# Side-chain replacements in a nanobody modelled against methionine–tRNA ligase

The target was a bacterial methionine–tRNA ligase, with the sequence: MSEAGKTEPVVPHPPTPPAAPAQAAQATIEDFQRLAFRVGIITAAADHPNADRLLVLTVDIGEGQPRQVVAGIRGSYEAASLVGKHVVVVANLKPAMLRGVESQGMVLAASDGTSLVLVSPEKPVPAGRPVK

The starting nanobody, numbered sequentially like the target, was: QVKLEESGGGSVQAGGSLRLSCAASGHISFYSERGWFRQVPGKEREGVARIDNIFFGTWYADSVRDRFTISQDNAKNTVYLQMNSLKLEDTAIYYCTLEDLDTSSSDGADEVWGQGTQVTVSS

All structures and changes in binding described here came from prediction, not from measurement.

Trial 1. Asp100Ser + Asp102Glu altered CDR3 of the starting design, which served as the first template (the best design so far). Asp100 had grazed target Arg99, and Asp102 target Met97 and Leu98. Carrying these replacements, the binder was predicted to be about as strong as the template, which was retained. Glu102 reached target Ala96 and binder Leu101 met target Leu98, but binder Tyr31 lost both partners and binder Phe55 lost target Ala71. Gains and losses may have cancelled.

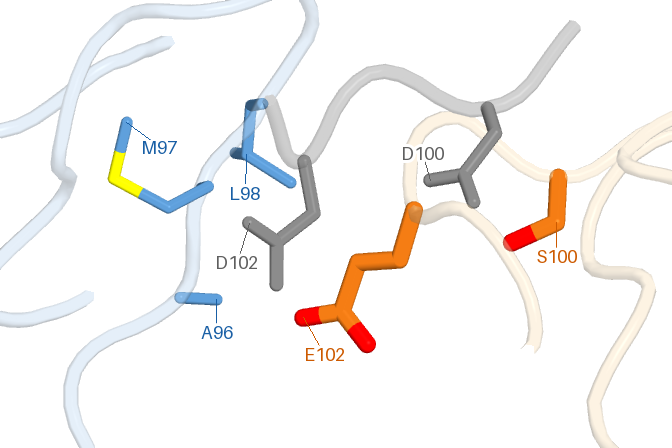
Asp100Ser + Asp102Glu with target Ala96, Met97 and Leu98; in close-ups, old side chains are gray, new ones orange and target residues blue. Throughout, dashed lines are the polar contacts of just the one model drawn; the text goes by what most predictions agree on, which may be fewer bonds.

Trial 2. In Phe56Trp + Leu101His + Ser104Phe, the important former contact belonged to Leu101, which lay against target Arg99 and shared a backbone hydrogen bond with it. Phe56 had no stable partner, and Ser104 brushed target Met97. Applied to the template, the set strongly disfavored predicted binding and was discarded. No reliable pose emerged. Lost leucine packing or crowding by larger rings could have been responsible.

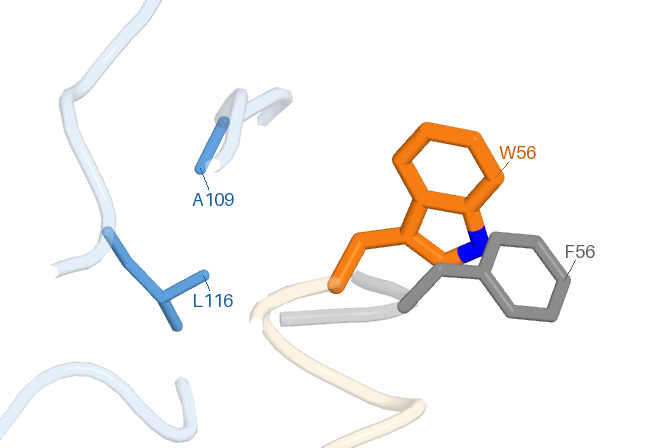
Phe56Trp, laid onto the template's pose, with target Ala109 and Leu116.

Trial 3. Asp52Leu + Ile54Phe changed CDR2, where Asp52 had made no lasting contact and Ile54 had rested on target Met106. Predicted binding strength was far higher than for the template, and the variant took its place. In a shifted pose, Leu52 packed against target Arg53 and Gly72, and Phe54 against target Leu54. Exchanging an unpaired charge for a hydrocarbon and adding a ring probably buried more nonpolar surface, although the two effects were not separated.

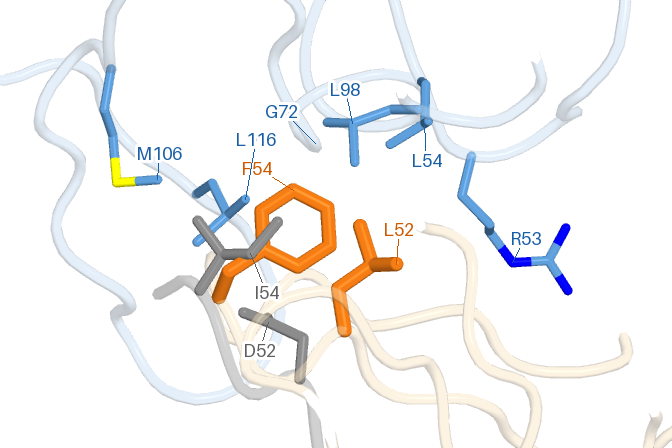
Asp52Leu + Ile54Phe with target Arg53, Leu54, Gly72, Leu98, Met106 and Leu116.

Trial 4. Thr103Glu + Ala109Pro was tried next. In CDR3, Thr103 had hydrogen-bonded to the backbone of target Met97 and Gly100 and leaned on target Arg99, while Ala109 had no steady partner. Modelled binding held roughly steady, so the template stood. Glu103 preserved those interactions and added packing on Met97, and Pro109 remained uninvolved. A bond between two backbones can survive a change of side chain, which may explain the tolerance.

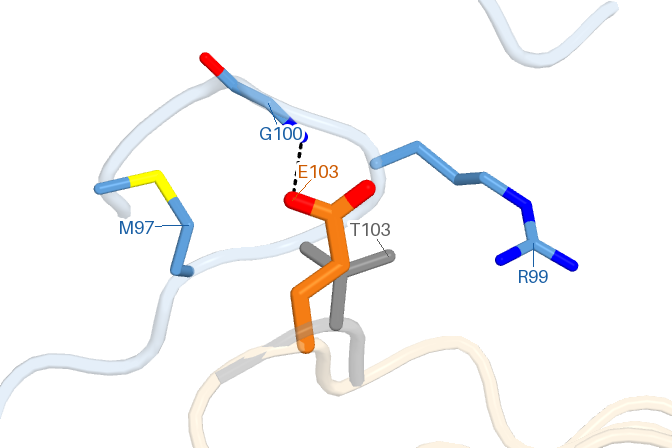
Thr103Glu with target Met97, Arg99 and Gly100.

Trial 5. Arg50His + Gly57Asn + Thr103Ile replaced an arginine pressed against the similarly charged target Arg53, a glycine skimming target Leu116, and the threonine just described. Compared with the template, the binder showed little change in predicted affinity and was not adopted. His50 largely withdrew, while Asn57 hydrogen-bonded to target Arg53, Gly72 and Arg74. Ile103 kept the backbone bond to target Met97 but lost target Arg99 and Gly100. The richer polar network may only have offset those losses and the cost of shedding water.

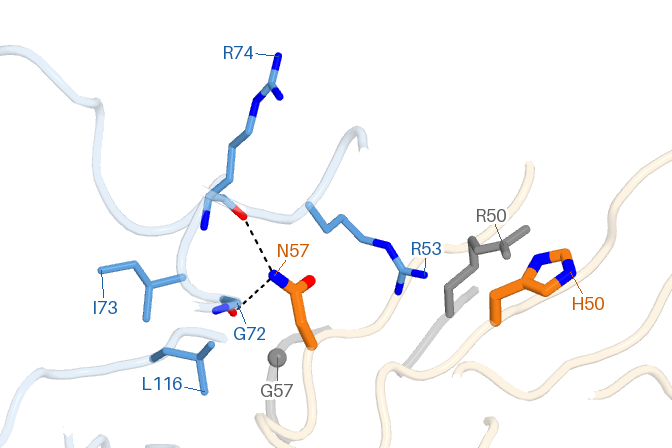
Gly57Asn + Arg50His with target Arg53, Gly72, Ile73, Arg74 and Leu116.

Trial 6. Phe55Asn + Asp102Glu + Thr103Glu combined two CDR3 replacements already seen with removal of a CDR2 ring that had covered target Ala71, Gly72, Ile73, Val107, Ala109 and Leu116. On balance, predicted binding improved, and the variant became the template. Asn55 hydrogen-bonded to the backbone of target Gly72 and still touched Leu116, while binder Phe54 moved from target Leu54 to Gly72. Glu102 packed on target Leu98, and Glu103 kept the threonine's bonds. Both glutamates had appeared in neutral variants, hinting at a role for Asn55, but a joint effect remained possible.

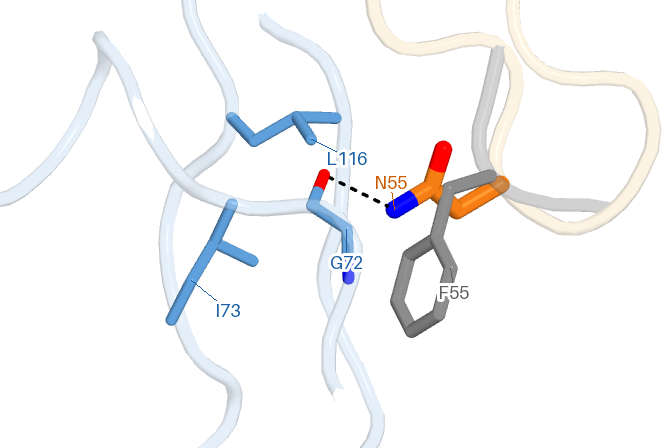
Phe55Asn, with the old binder laid onto the new pose, beside target Gly72, Ile73 and Leu116.

Trial 7. Phe54Tyr + Gly57Pro + Glu103Gln involved both sides of the interface. Phe54 had sat on target Gly72, Gly57 had skimmed target Leu116, and Glu103 had held target Met97, Arg99 and Gly100. Carrying these replacements, the binder was predicted to be far weaker than the template and was set aside. It docked differently, with Pro57 on Leu116, Tyr54 only grazing the target and Gln103 detached. Proline restricts the backbone where glycine frees it, so CDR2 may have been distorted.

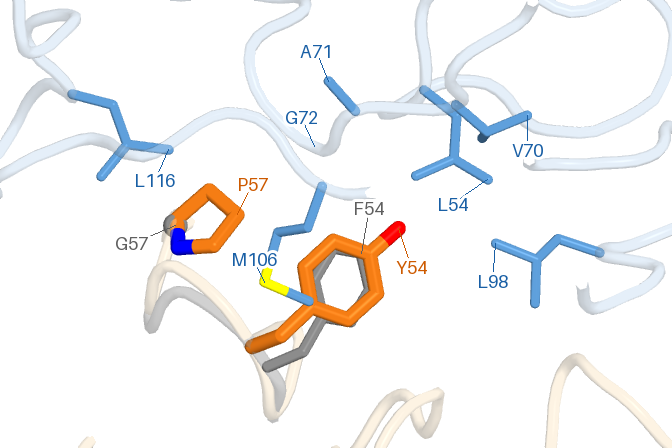
Phe54Tyr + Gly57Pro with target Leu54, Val70, Ala71, Gly72, Leu98, Met106 and Leu116.

Trial 8. Phe30Ile + Glu103Arg removed a CDR1 ring lying on target Met106 and reversed the charge of the residue beside target Arg99. Applied to the template, the pair sharply disfavored computed binding and was dropped. The pose changed, and neither new residue kept a stable contact. Repulsion between the arginines was plausible, as was poorer coverage of the methionine.

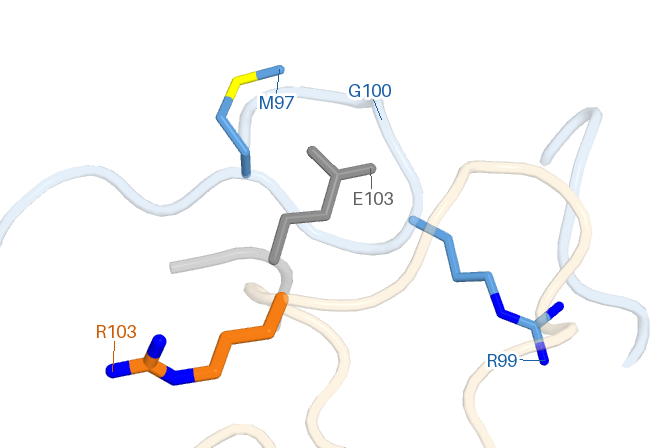
Glu103Arg with target Met97, Arg99 and Gly100.

Trial 9. Leu52Tyr + Trp59Thr + Asp100Ser changed two CDR2 residues that packed on target Arg53, with Leu52 also touching target Gly72, and an aspartate at the fringe of target Arg99. Predicted binding strength fell far below that of the template, which was kept. The complex could not be placed with confidence. Since Asp100Ser had been tolerated in trial 1, disturbed packing around Arg53 seemed the likelier cause.

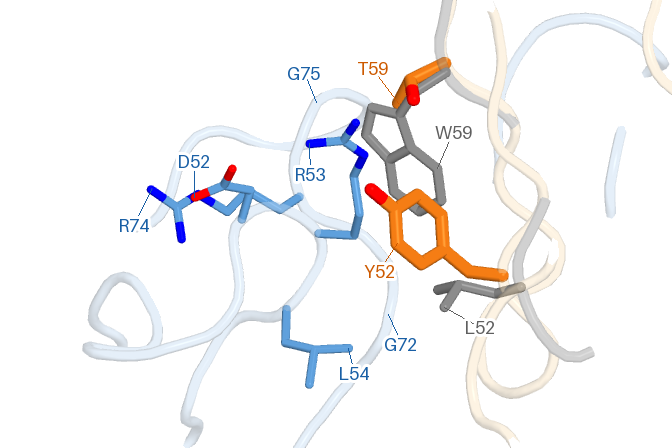
Trp59Thr + Leu52Tyr, laid onto the template's pose, with target Asp52, Arg53, Leu54, Gly72, Arg74 and Gly75.

Trial 10. Arg50Asp + Gly57Leu + Glu103Met put an acid in place of the arginine near target Arg53, enlarged the glycine by target Leu116, and replaced the glutamate bonded to target Met97 and Gly100. Modelled binding dropped, and the template stayed. Asp50 formed a salt bridge with Arg53 and Leu57 packed on target Ile73 and Leu116, but in a different pose that left Met103 without a partner. These local gains apparently did not repay the lost CDR3 contacts.

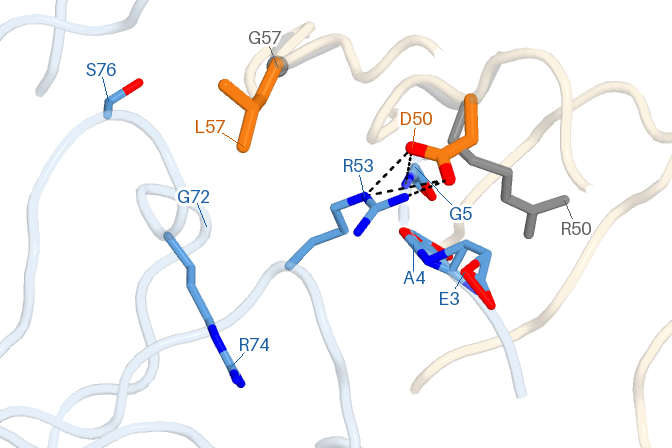
Gly57Leu + Arg50Asp with target residues including Arg53, Gly72, Arg74 and Ser76.

Trial 11. Leu52Val + Phe54Trp + Trp59Ser shortened two residues resting on target Arg53 and enlarged the ring over target Gly72. Relative to the template, the binder showed a large loss of predicted affinity and was rejected. In the altered pose Trp54 met target Leu54 and Met106, while Val52 and Ser59 had no steady contacts. As in trial 9, the arginine appeared to need substantial side chains against it.

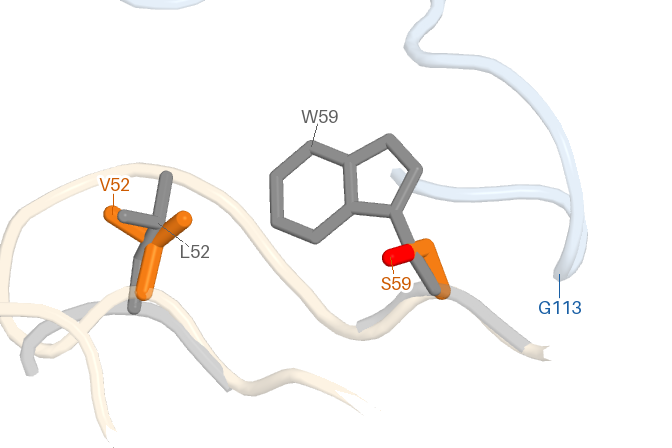
Trp59Ser + Leu52Val, with the old binder laid onto the new pose, and target Gly113.

Trial 12. Phe54Tyr + Trp59Tyr + Glu99Gln exchanged the rings on target Gly72 and Arg53 and neutralized a CDR3 glutamate that had formed a salt bridge with target Arg99. Overall, predicted binding held steady, leaving the template unchanged. Tyr54 hydrogen-bonded to the Gly72 backbone and touched target Met106, Tyr59 still packed on Arg53, and Gln99 hydrogen-bonded to Arg99. Each replacement retained a version of the old interaction, which probably explained the tolerance.

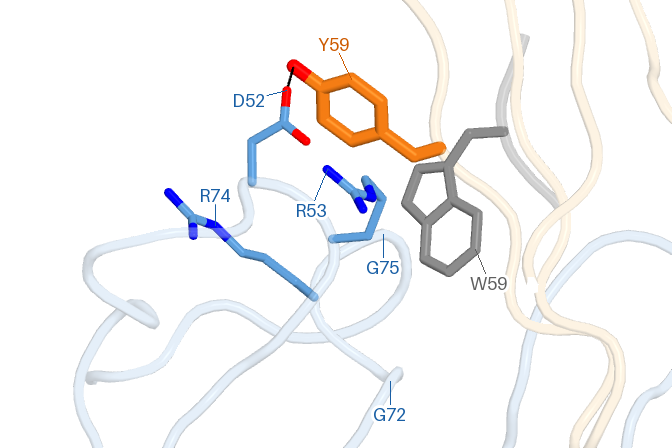
Trp59Tyr with target Asp52, Arg53, Gly72, Arg74 and Gly75.

Trial 13. Tyr31Phe + Thr58Glu took the hydroxyl from a CDR1 ring lying on target Ala96 and Leu98, and placed a charge where Thr58 had brushed target Thr114. Carrying the pair, the binder was expected to be much weaker than the template and was not kept. Phe31 retained both partners, Glu58 had none, and binder Phe54 slipped off target Gly72. These modest changes did not explain so large a loss.

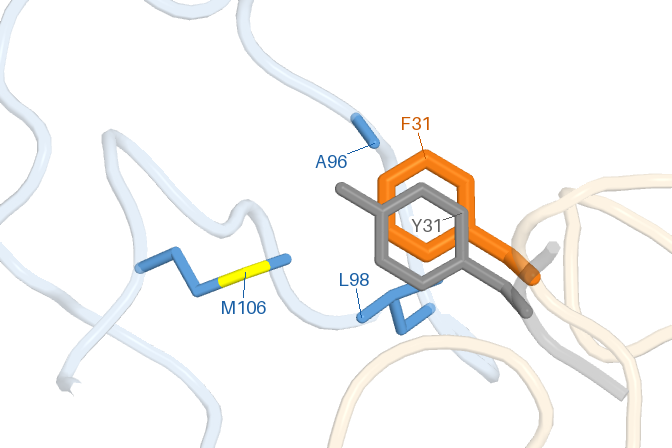
Tyr31Phe with target Ala96, Leu98 and Met106.

Trial 14. Gly57Thr + Leu101Arg replaced the glycine near target Leu116 and the leucine that packed on, and shared a backbone bond with, target Arg99. Applied to the template, they heavily disfavored predicted binding and were abandoned. No dependable pose was found. Arg101 would have brought positive charge near target Arg53 and Arg99, though a branched residue at binder position 57 may also have contributed.

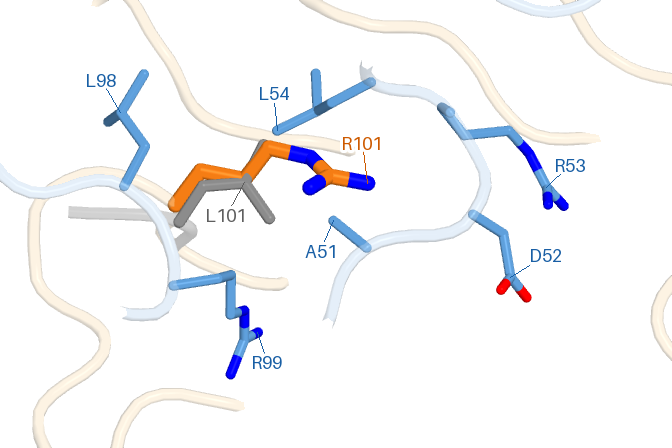
Leu101Arg, laid onto the template's pose, with target residues including Arg53, Leu54, Leu98 and Arg99.

Trial 15. Arg50Lys + Leu101Ala kept the positive charge near target Arg53 and trimmed the leucine on target Arg99. Computed binding strength was far lower than for the template, which remained in use. Again the pose was uncertain. Histidine, arginine and alanine at binder position 101 had all accompanied this result, suggesting a need for leucine's nonpolar bulk, although none was tested alone.

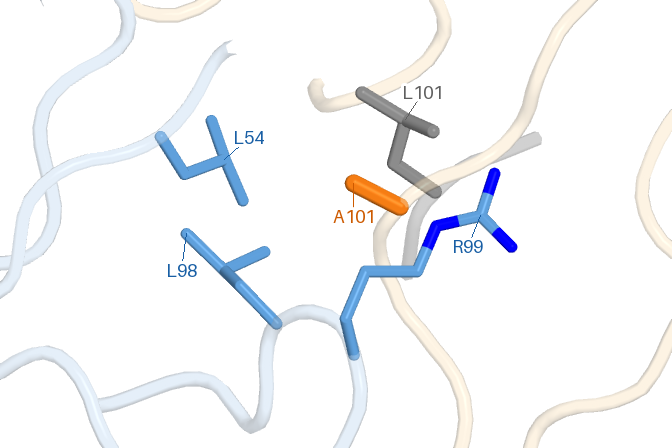
Leu101Ala with target Leu54, Leu98 and Arg99.

Trial 16. Phe54Tyr + Asp110Glu added a hydroxyl to the ring on target Gly72 and lengthened a CDR3 acid that had no stable contact. Modelled binding held about level, and the template was retained. Tyr54 again bonded to the Gly72 backbone and touched target Met106, while Glu110 stayed free. This tolerance suggested that the loss in trial 7 arose from Gly57Pro, Glu103Gln or the combination.

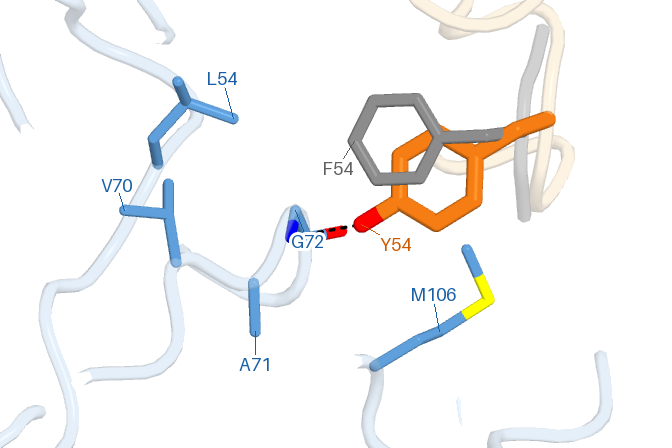
Phe54Tyr with target Leu54, Val70, Ala71, Gly72 and Met106.

Trial 17. Tyr31Thr + Glu102Phe + Asp110Tyr replaced the ring on target Ala96 and Leu98, the glutamate also touching Leu98, and the uninvolved aspartate. Against the template, the binder showed a severe loss of predicted affinity and was discarded. It had no credible pose. Threonine may have been too small to cover these nonpolar residues, or Phe102 may have crowded them.

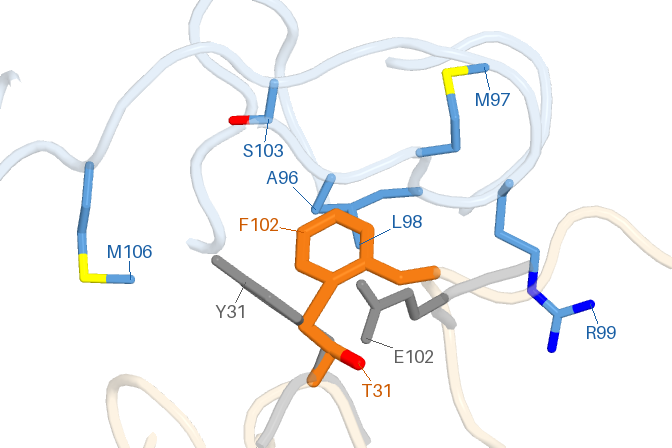
Glu102Phe + Tyr31Thr, laid onto the template's pose, with target residues including Ala96, Met97, Leu98 and Met106.

Trial 18. Glu33Asp + Ala109Pro shortened the CDR1 acid that formed a salt bridge with target Arg53 and replaced an alanine without steady contacts. Taken together, predicted binding improved, and both replacements were carried forward. Asp33 kept the bridge and also packed on Arg53. With the pose shifted, binder Tyr31 gained target Met106 and binder Leu101 gained target Leu54. The shorter acid may have drawn the surfaces closer, although Pro109, still without contacts, could have helped by stiffening CDR3.

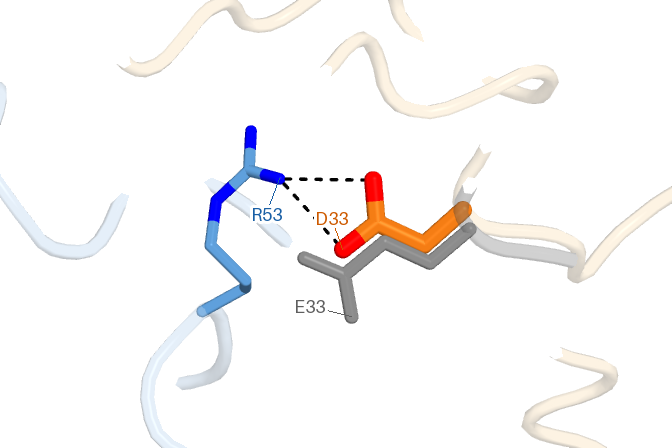
Glu33Asp with target Arg53.

The best design carried Glu33Asp + Asp52Leu + Ile54Phe + Phe55Asn + Asp102Glu + Thr103Glu + Ala109Pro. It had a confidently modelled interface and was predicted to bind far better than the starting nanobody.

Its sequence was: QVKLEESGGGSVQAGGSLRLSCAASGHISFYSDRGWFRQVPGKEREGVARILNFNFGTWYADSVRDRFTISQDNAKNTVYLQMNSLKLEDTAIYYCTLEDLEESSSDGPDEVWGQGTQVTVSS

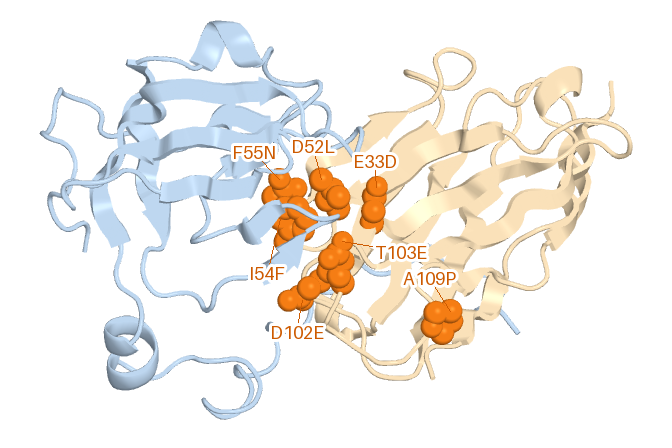
The final complex, with the target pale blue, the binder pale orange and side chains differing from the start as orange spheres.

The predictions favored a binder that enclosed two target arginines with both acidic and nonpolar groups. Target Arg53 was best served by a short acid at binder position 33, leucine at 52 and an aromatic residue at 59, either tryptophan or tyrosine. Target Arg99 was met by glutamate or glutamine at binder position 99 and leucine at 101. Backbone bonds from binder positions 101 and 103 held the target stretch around Met97 and Arg99, with glutamate, threonine or isoleucine tolerated at 103.

Around these anchors, the models favored Phe30 and Tyr31 of the binder over target Ala96, Leu98 and Met106, with binder Glu102 alongside Leu98. Target Gly72 suited phenylalanine or tyrosine at binder position 54 and a hydrogen-bonding asparagine at 55, while glycine or asparagine was acceptable at 57.

The predictions argued against replacing binder Leu101, shrinking the residues at 52 and 59, introducing positive charge beside target Arg99, or placing proline, leucine or threonine at binder position 57. Because every trial combined replacements, these preferences remained inferences. Across the series, new contacts accompanied better predicted binding only when the hold on both arginine regions survived.